Client: The target is a type II toxin-antitoxin system RelE/ParE family toxin from Myxococcia.

Target sequence: MQACRRDRSRQRRARRLEDGTTPSRSCQPQVTRTRFHRAARVEAEAAVRWYNERVAGLGDDFREELVAGVDRVAEAPLIWPFSAYDPRARRFLLSRFPYSIIYVVDAAGDVTVAAVAHAKRRPGYWRQRVVP

Starting minibinder: MLIITKKELEEIKKEFKGQVQYYPKTGIYVGRKELKKEDPSDPDYISFEAIPNKDGKYYLLSYSEWDKDANEIKETPKKVKKN

Folding the sequences together gives this model.
């Protein structure tokens, strides 16, 4: 019994978007990297501003739920449904706002958020963002 | 963008035949309904988002038909079409 201890305890703190490379995975904690496509970041910031302009604090609530949703995706990237409009992407629905996190998972298990998509947008408008 | 009454919102919800989602923590309503089924490559949708204001009314963000050209041009909701 000499290898690294098999530990399934997870840390709940992984809401942070990691930048740059992480250390080797030999005995290091497992961390899913999460990145935003530039356009997805623009969409998220625009939504925050738009809601705050109409209802004070509502955009801050949106940001909080978006961050929590990205954390849930990073925790278990492969359990959420594929998009009907491109099998390379998956979709996580927010519970309080009419938005979806559209994301892809690469071979290393890292997540890229391709879109923060309002339900009224044309389905699949983000497809060019998921081109390898 | 329009401000509508609760009664007007109920009429819009009826037009969507129950294809309306309600978000209780924010009070937001969102509806989306496909209008044509003959050519799925050219979909027509109508959609709306209604956000409650302090006066017991709603900001109506869009009440529009979706089509390929109009949707691709705008990142923001389309205004309500003529009734």
């Amino acid at each position: 019994m000499q290898a690294c201890r098999r530990d399934r305890s997870r840390q709940r703190r992984a809401r942070r978007l990691e930048d740059g490379t992480t250390p080797s995975r030999s005995c290091q904690p497992q961390v899913t990297r999460t990145r935003f496509h530039r356009a997805a970041r623009v969409e998220a910031e625009a939504a925050v501003r738009w809601y705050n302009e109409r209802v004070a604090g509502l955009g801050d609530d949106f940001r909080e739920e978006l961050v929590a949703g990205v954390d849930r995706v990073a925790e278990a990237p492969l359990i959420w449904p594929f998009s009907a409009y491109d099998p390379r992407a998956r979709r996580f629905l927010l519970s309080r706002f009419p938005y979806s996190i559209i994301y892809v998972v690469d071979a290393a298990g890292d997540v890229t958020v391709a879109a923060v998509a309002h339900a009224k947008r044309r389905p699949g408008y983000w497809r060019q963002r998921v081109v390898p | 963008m329009l401000i509508i009454t609760k009664k007007e919102l109920e009429e819009i919800k009826k037009e969507f035949k129950g294809q309306v989602q309600y978000y209780p923590k924010t009070g937001i309503y969102v509806g989306r309904k496909e209008l044509k089924k003959e050519d799925p490559s050219d979909p027509d949708y109508i959609s709306f988002e209604a956000i409650p204001n302090k006066d017991g009314k709603y900001y109506l963000l869009s009440y529009s038909e979706w089509d390929k050209d109009a949707n691709e041009i705008k990142e923001t909701p389309k205004k309500v079409k003529k009734n």

Consultant: Every structure and effect on binding here is a computed prediction, presumably a reasonable guess, and none is measured.

Client: The first step mutates the binder's isoleucine 28 to threonine, in strand 2. What happens?

Consultant: The starting design has no reliable placement on the target, so Ile28 has no assignable partners. The mutation is predicted to be tolerated, with no real gain. Placement remains uncertain, and the start stays the parent sequence.

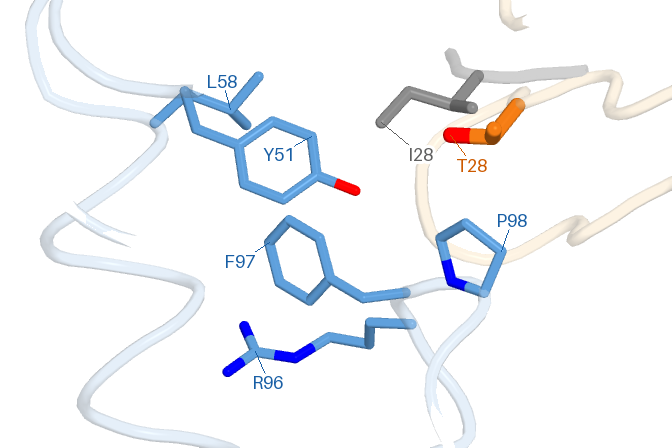
Isoleucine 28 to threonine, with the old side chain gray, the new one orange, and target residues Tyr51, Leu58, Arg96, Phe97 and Pro98 blue. Here and below, any dashes link polar atoms that lie close in one sampled model; the discussion ignores those that don't recur across predictions.

Client: What about glutamate 49 to glutamine, in strand 3?

Consultant: Glu49's partners are equally unknown. Removing its charge is predicted to be damaging, and the binder still fails to settle, so no contact explains why.

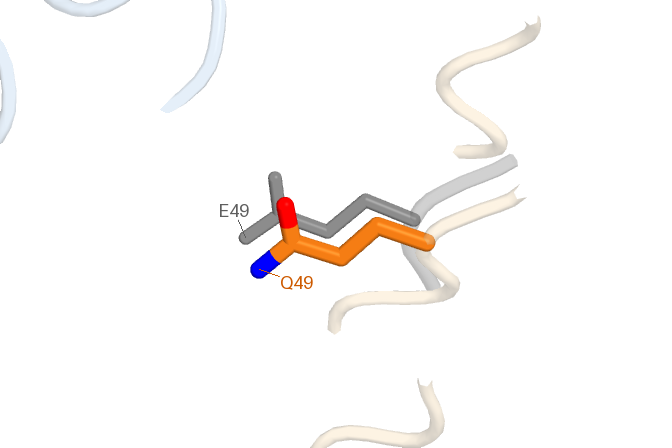
Glutamate 49 to glutamine, with no target residue near enough to draw.

Client: And phenylalanine 16 to tyrosine, in helix 1?

Consultant: Again there are no dependable contacts to start from. The modelled interface deteriorates, and with the placement still unresolved, the added hydroxyl's role is unclear. Phe16 stays.

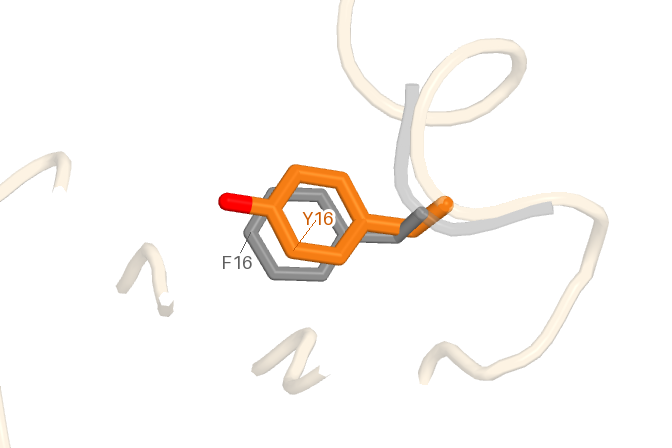
Phenylalanine 16 to tyrosine, with no target residue within drawing range.

Client: How does tyrosine 23 to valine fare, in strand 1?

Consultant: Tyr23 has no definable partners either. The modelled interface improves greatly, and this becomes the parent sequence. The binder now takes a definite position, with Val23 against the target's Arg96, Phe97 and Pro98. A compact, strand-favoring hydrophobic residue probably fits this loop where a long aromatic one cannot.

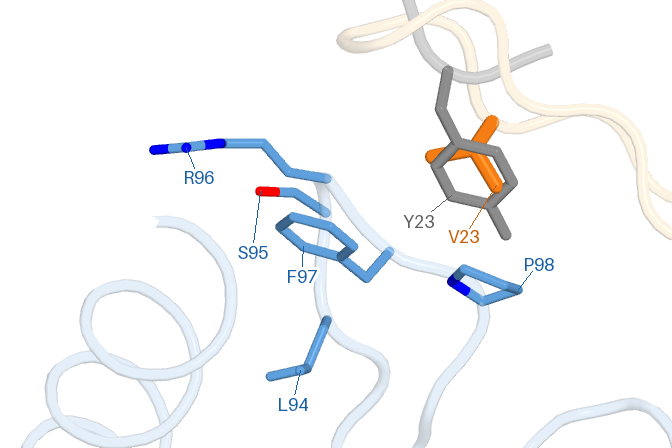
Tyrosine 23 to valine, beside target residues Leu94 through Pro98.

Client: Next is aspartate 44 to glutamate, in strand 3.

Consultant: Asp44 makes no persistent contact with the target in this parent sequence. The mutation is predicted to be severely damaging, and the binder loses its defined position. The charge is unchanged, so length or backbone preference may matter, though the contacts cannot say.

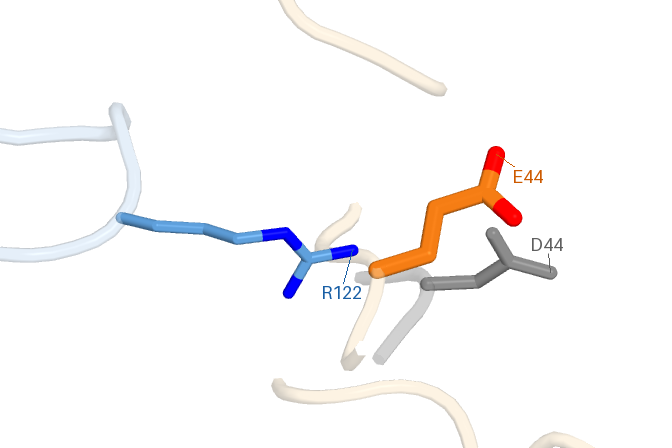
Aspartate 44 to glutamate, shown with the target's Arg122.

Client: What does isoleucine 28 to threonine do with Val23 present?

Consultant: Ile28 now rests on the target's Phe97 and Pro98. This time the modelled interface deteriorates. Threonine keeps Pro98 but loses Phe97, probably because it offers less nonpolar surface. Elsewhere, the binder gains contacts with the target's Lys120 and Arg122, while its Arg32 loses a hydrogen bond to the Lys120 backbone. A mutation that seems harmless in an unsettled binder can matter once an interface forms.

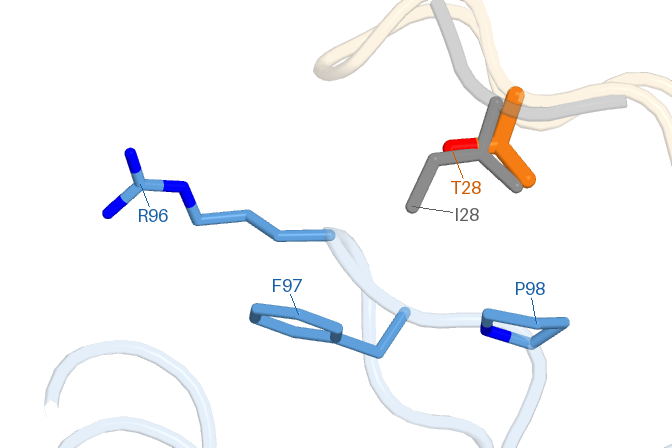
Isoleucine 28 to threonine, beside the target's Arg96, Phe97 and Pro98.

Client: And isoleucine 73 to glutamate, in strand 5?

Consultant: Ile73 has no regular partner on the target. The prediction is heavily damaging. The binder sits differently, with Glu73 only grazing the target's Arg121. Replacing a hydrophobic strand residue with a charge may disturb the binder's own packing.

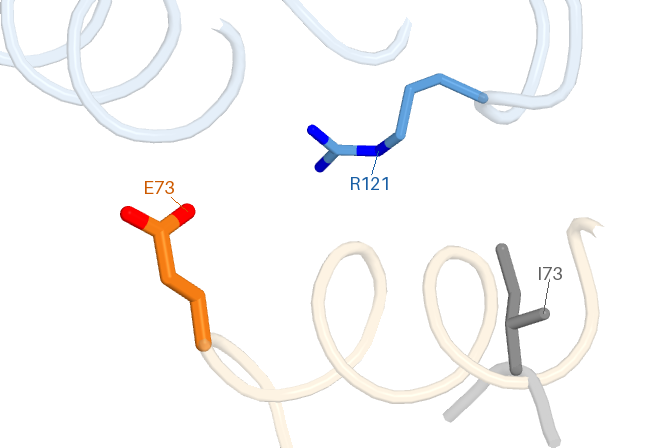
Isoleucine 73 to glutamate, shown with the target's Arg121.

Client: What about alanine 70 to glycine, in a loop?

Consultant: Ala70 makes no lasting target contact. Glycine is predicted to be advantageous and joins the parent sequence. It has no steady partner either, but the binder's Tyr45 gains a hydrogen bond to the backbone of target Lys120, and the binder's Trp66 packs against that lysine. Extra loop freedom may let these residues settle.

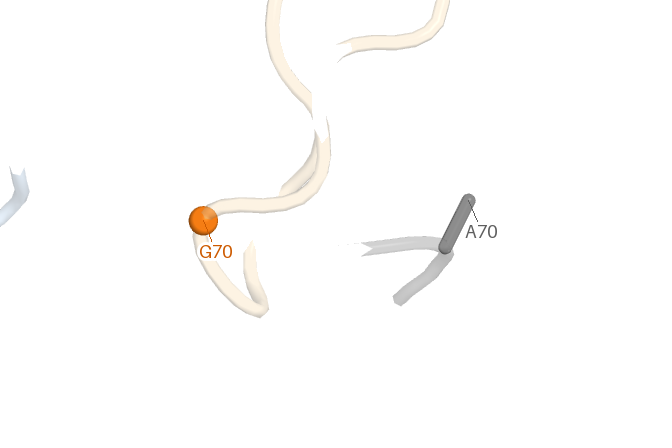
Alanine 70 to glycine, with no target residue close enough to show.

Client: Then serine 62 to glutamate, in strand 4?

Consultant: Ser62 lies against the target's Trp50. The modelled interface deteriorates sharply. Glu62 keeps Trp50 and forms a salt bridge with target Arg54, and the binder gains some packing on Phe97, His118 and Ala119. However, it loses its contacts with Ser95 and Leu58 and Arg32's hydrogen bond to the Lys120 backbone. The larger side chain seems to shift the binder at a cost the salt bridge cannot repay.

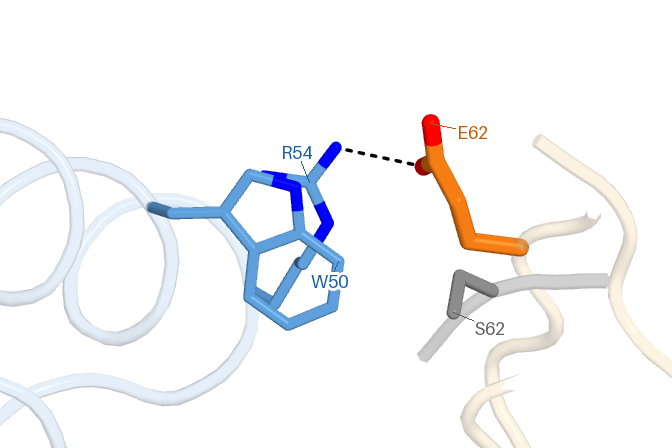
Serine 62 to glutamate, beside the target's Trp50 and Arg54.

Client: How about aspartate 69 to asparagine, in a loop?

Consultant: Asp69 has no consistent target partner. The mutation is predicted to be tolerated, leaving things about level, and is not carried forward. Asn69 finds no partner either, suggesting this charge matters little.

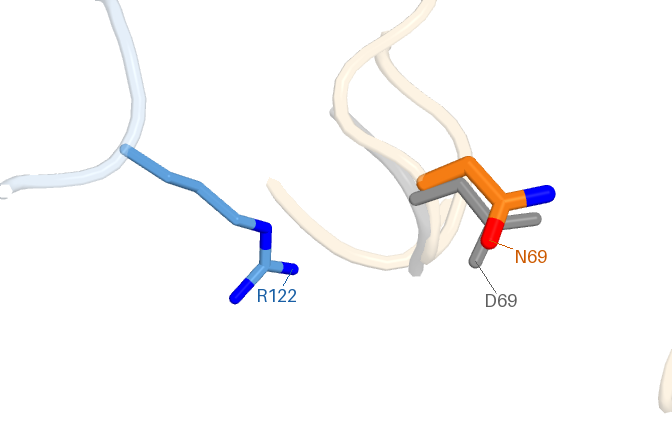
Aspartate 69 to asparagine, shown with the target's Arg122.

Client: What follows from leucine 61 to methionine, in strand 4?

Consultant: Leu61 nestles against the target's Trp50, Tyr51 and Arg54, and its backbone hydrogen-bonds to Arg54. Methionine is predicted to be very damaging. It keeps that bond but trades Tyr51 for Val55. The binder's Ile51 also leaves target Leu58, while its Val30 reaches target His118. Leucine's branched shape probably fills this aromatic patch better than a flexible, unbranched chain.

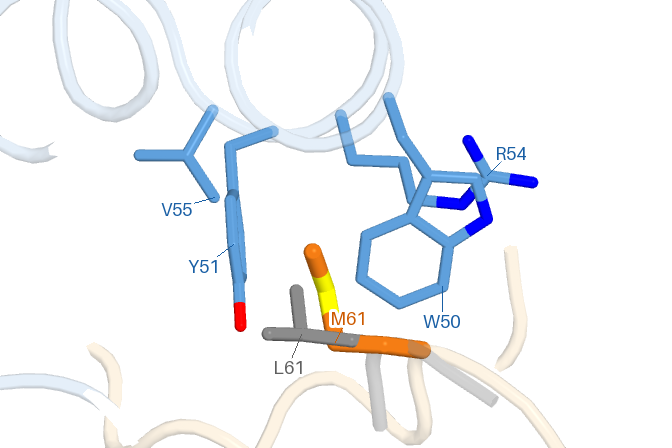
Leucine 61 to methionine, among the target's Trp50, Tyr51, Arg54 and Val55.

Client: And isoleucine 28 to serine?

Consultant: Ile28 still covers the target's Phe97 and Pro98. The modelled interface deteriorates badly. Serine holds neither, and the binder's Glu49 shifts its packing from target Trp50 to Pro98. Together with threonine, this suggests that the more hydrophobic bulk is removed here, the greater the loss.

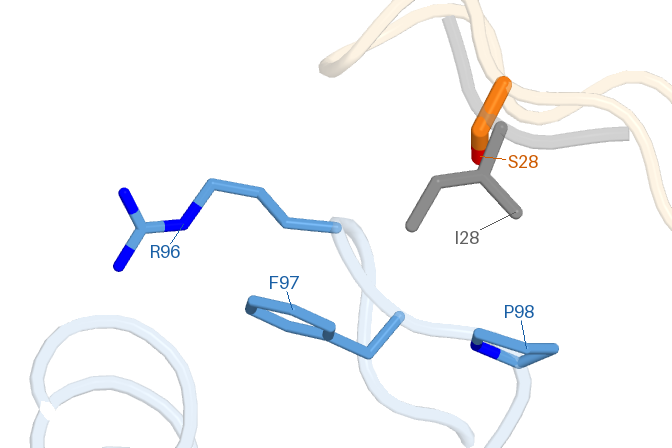
Isoleucine 28 to serine, beside the target's Arg96, Phe97 and Pro98.

Client: What about valine 30 to serine, on the same strand?

Consultant: Val30 also touches the target's Pro98. This mutation is predicted to be damaging. Serine keeps the contact, but a small polar group is probably a poorer match for proline's nonpolar ring.

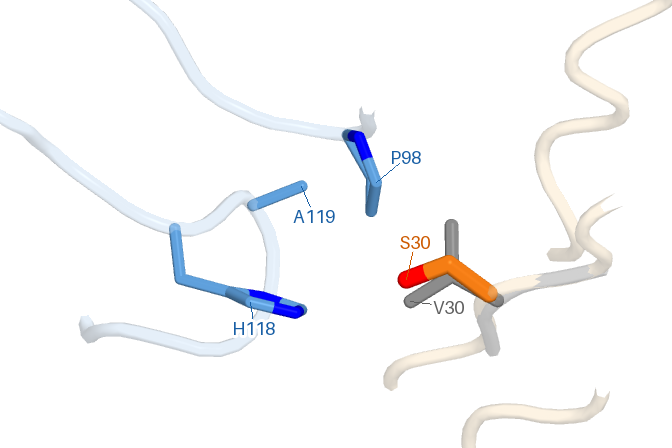
Valine 30 to serine, near the target's Pro98, His118 and Ala119.

Client: And glutamate 49 to arginine?

Consultant: Glu49 now lies against the target's Trp50 and Tyr51 and hydrogen-bonds to Tyr51 and His118. Arginine is predicted to be highly damaging, leaving no dependable placement. It is longer, positive and unable to accept those bonds. Since glutamine also fared worse, albeit in an unsettled binder, the carboxylate itself may be what counts.

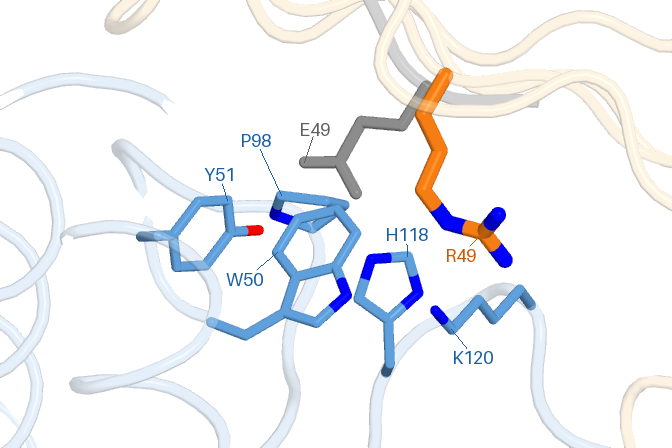
Glutamate 49 to arginine, shown with the target's Trp50, Tyr51, Pro98, His118 and Lys120.

Client: How does serine 47 to tyrosine fare, in strand 3?

Consultant: Ser47 just brushes the target's Lys120. The modelled interface deteriorates drastically, and the binder's position becomes uncertain. There may be no room for an aromatic ring.

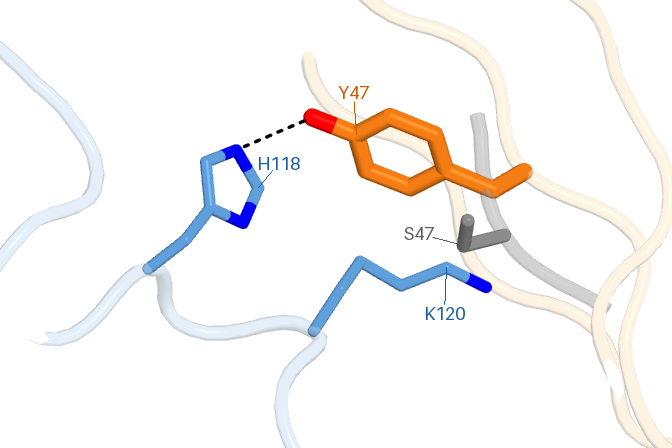
Serine 47 to tyrosine, near the target's His118 and Lys120.

Client: What about tyrosine 59 to asparagine, in strand 4?

Consultant: Tyr59 leans on the target's Val55. The modelled interface improves, and asparagine enters the parent sequence. Asn59 only skims Val55, so added contact does not explain the gain. Perhaps the smaller residue lets its neighbors seat better.

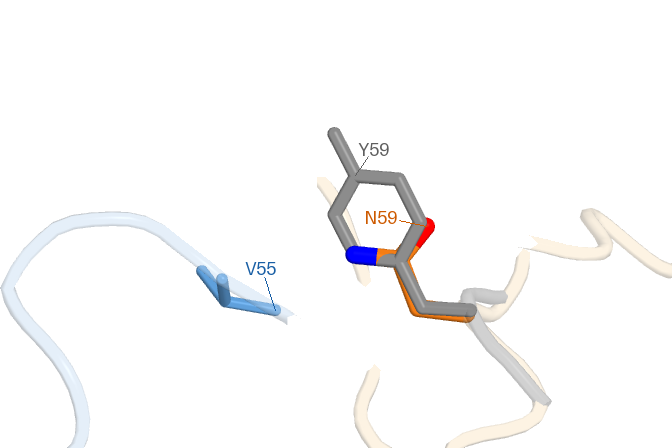
Tyrosine 59 to asparagine, beside the target's Val55.

Client: Which design comes out best overall?

Consultant: The one combining tyrosine 23 to valine, alanine 70 to glycine and tyrosine 59 to asparagine. Its interface is confidently predicted and far better than the start's.

Final sequence: MLIITKKELEEIKKEFKGQVQYVPKTGIYVGRKELKKEDPSDPDYISFEAIPNKDGKYNLLSYSEWDKDGNEIKETPKKVKKN

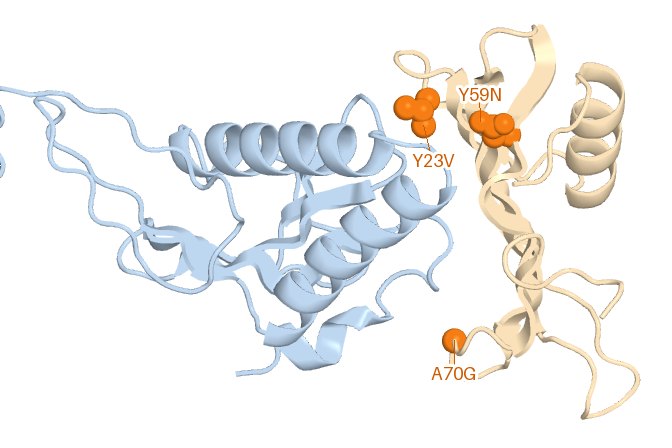
The final complex, with the target pale blue, the binder pale orange and the mutated side chains as orange spheres.

Client: So what does this target want from a binder?

Consultant: The predictions favor branched hydrophobic residues at binder positions 23, 28 and 30, covering the target's Arg96 to Pro98 loop. Against the target's Trp50, Tyr51 and Arg54, they favor leucine at 61 and a small serine at 62. They also favor glutamate at 49, hydrogen-bonding to target Tyr51 and His118.

Binder Glu34 and Asp44 form modelled salt bridges with target Arg122, and Glu75 forms one with Arg54, though no step isolates their worth. Binder Arg32 and Trp66 hold target Lys120. At the margins, the predictions favor Asn59 and Gly70.

They disfavor small polar residues at 28 and 30, bulk at 23, 47 and 62, and losing the negative charge at 49. Glutamate at 44 or 73 and methionine at 61 also fare poorly, so neither a conservative swap nor a new salt bridge guarantees a better modelled fit.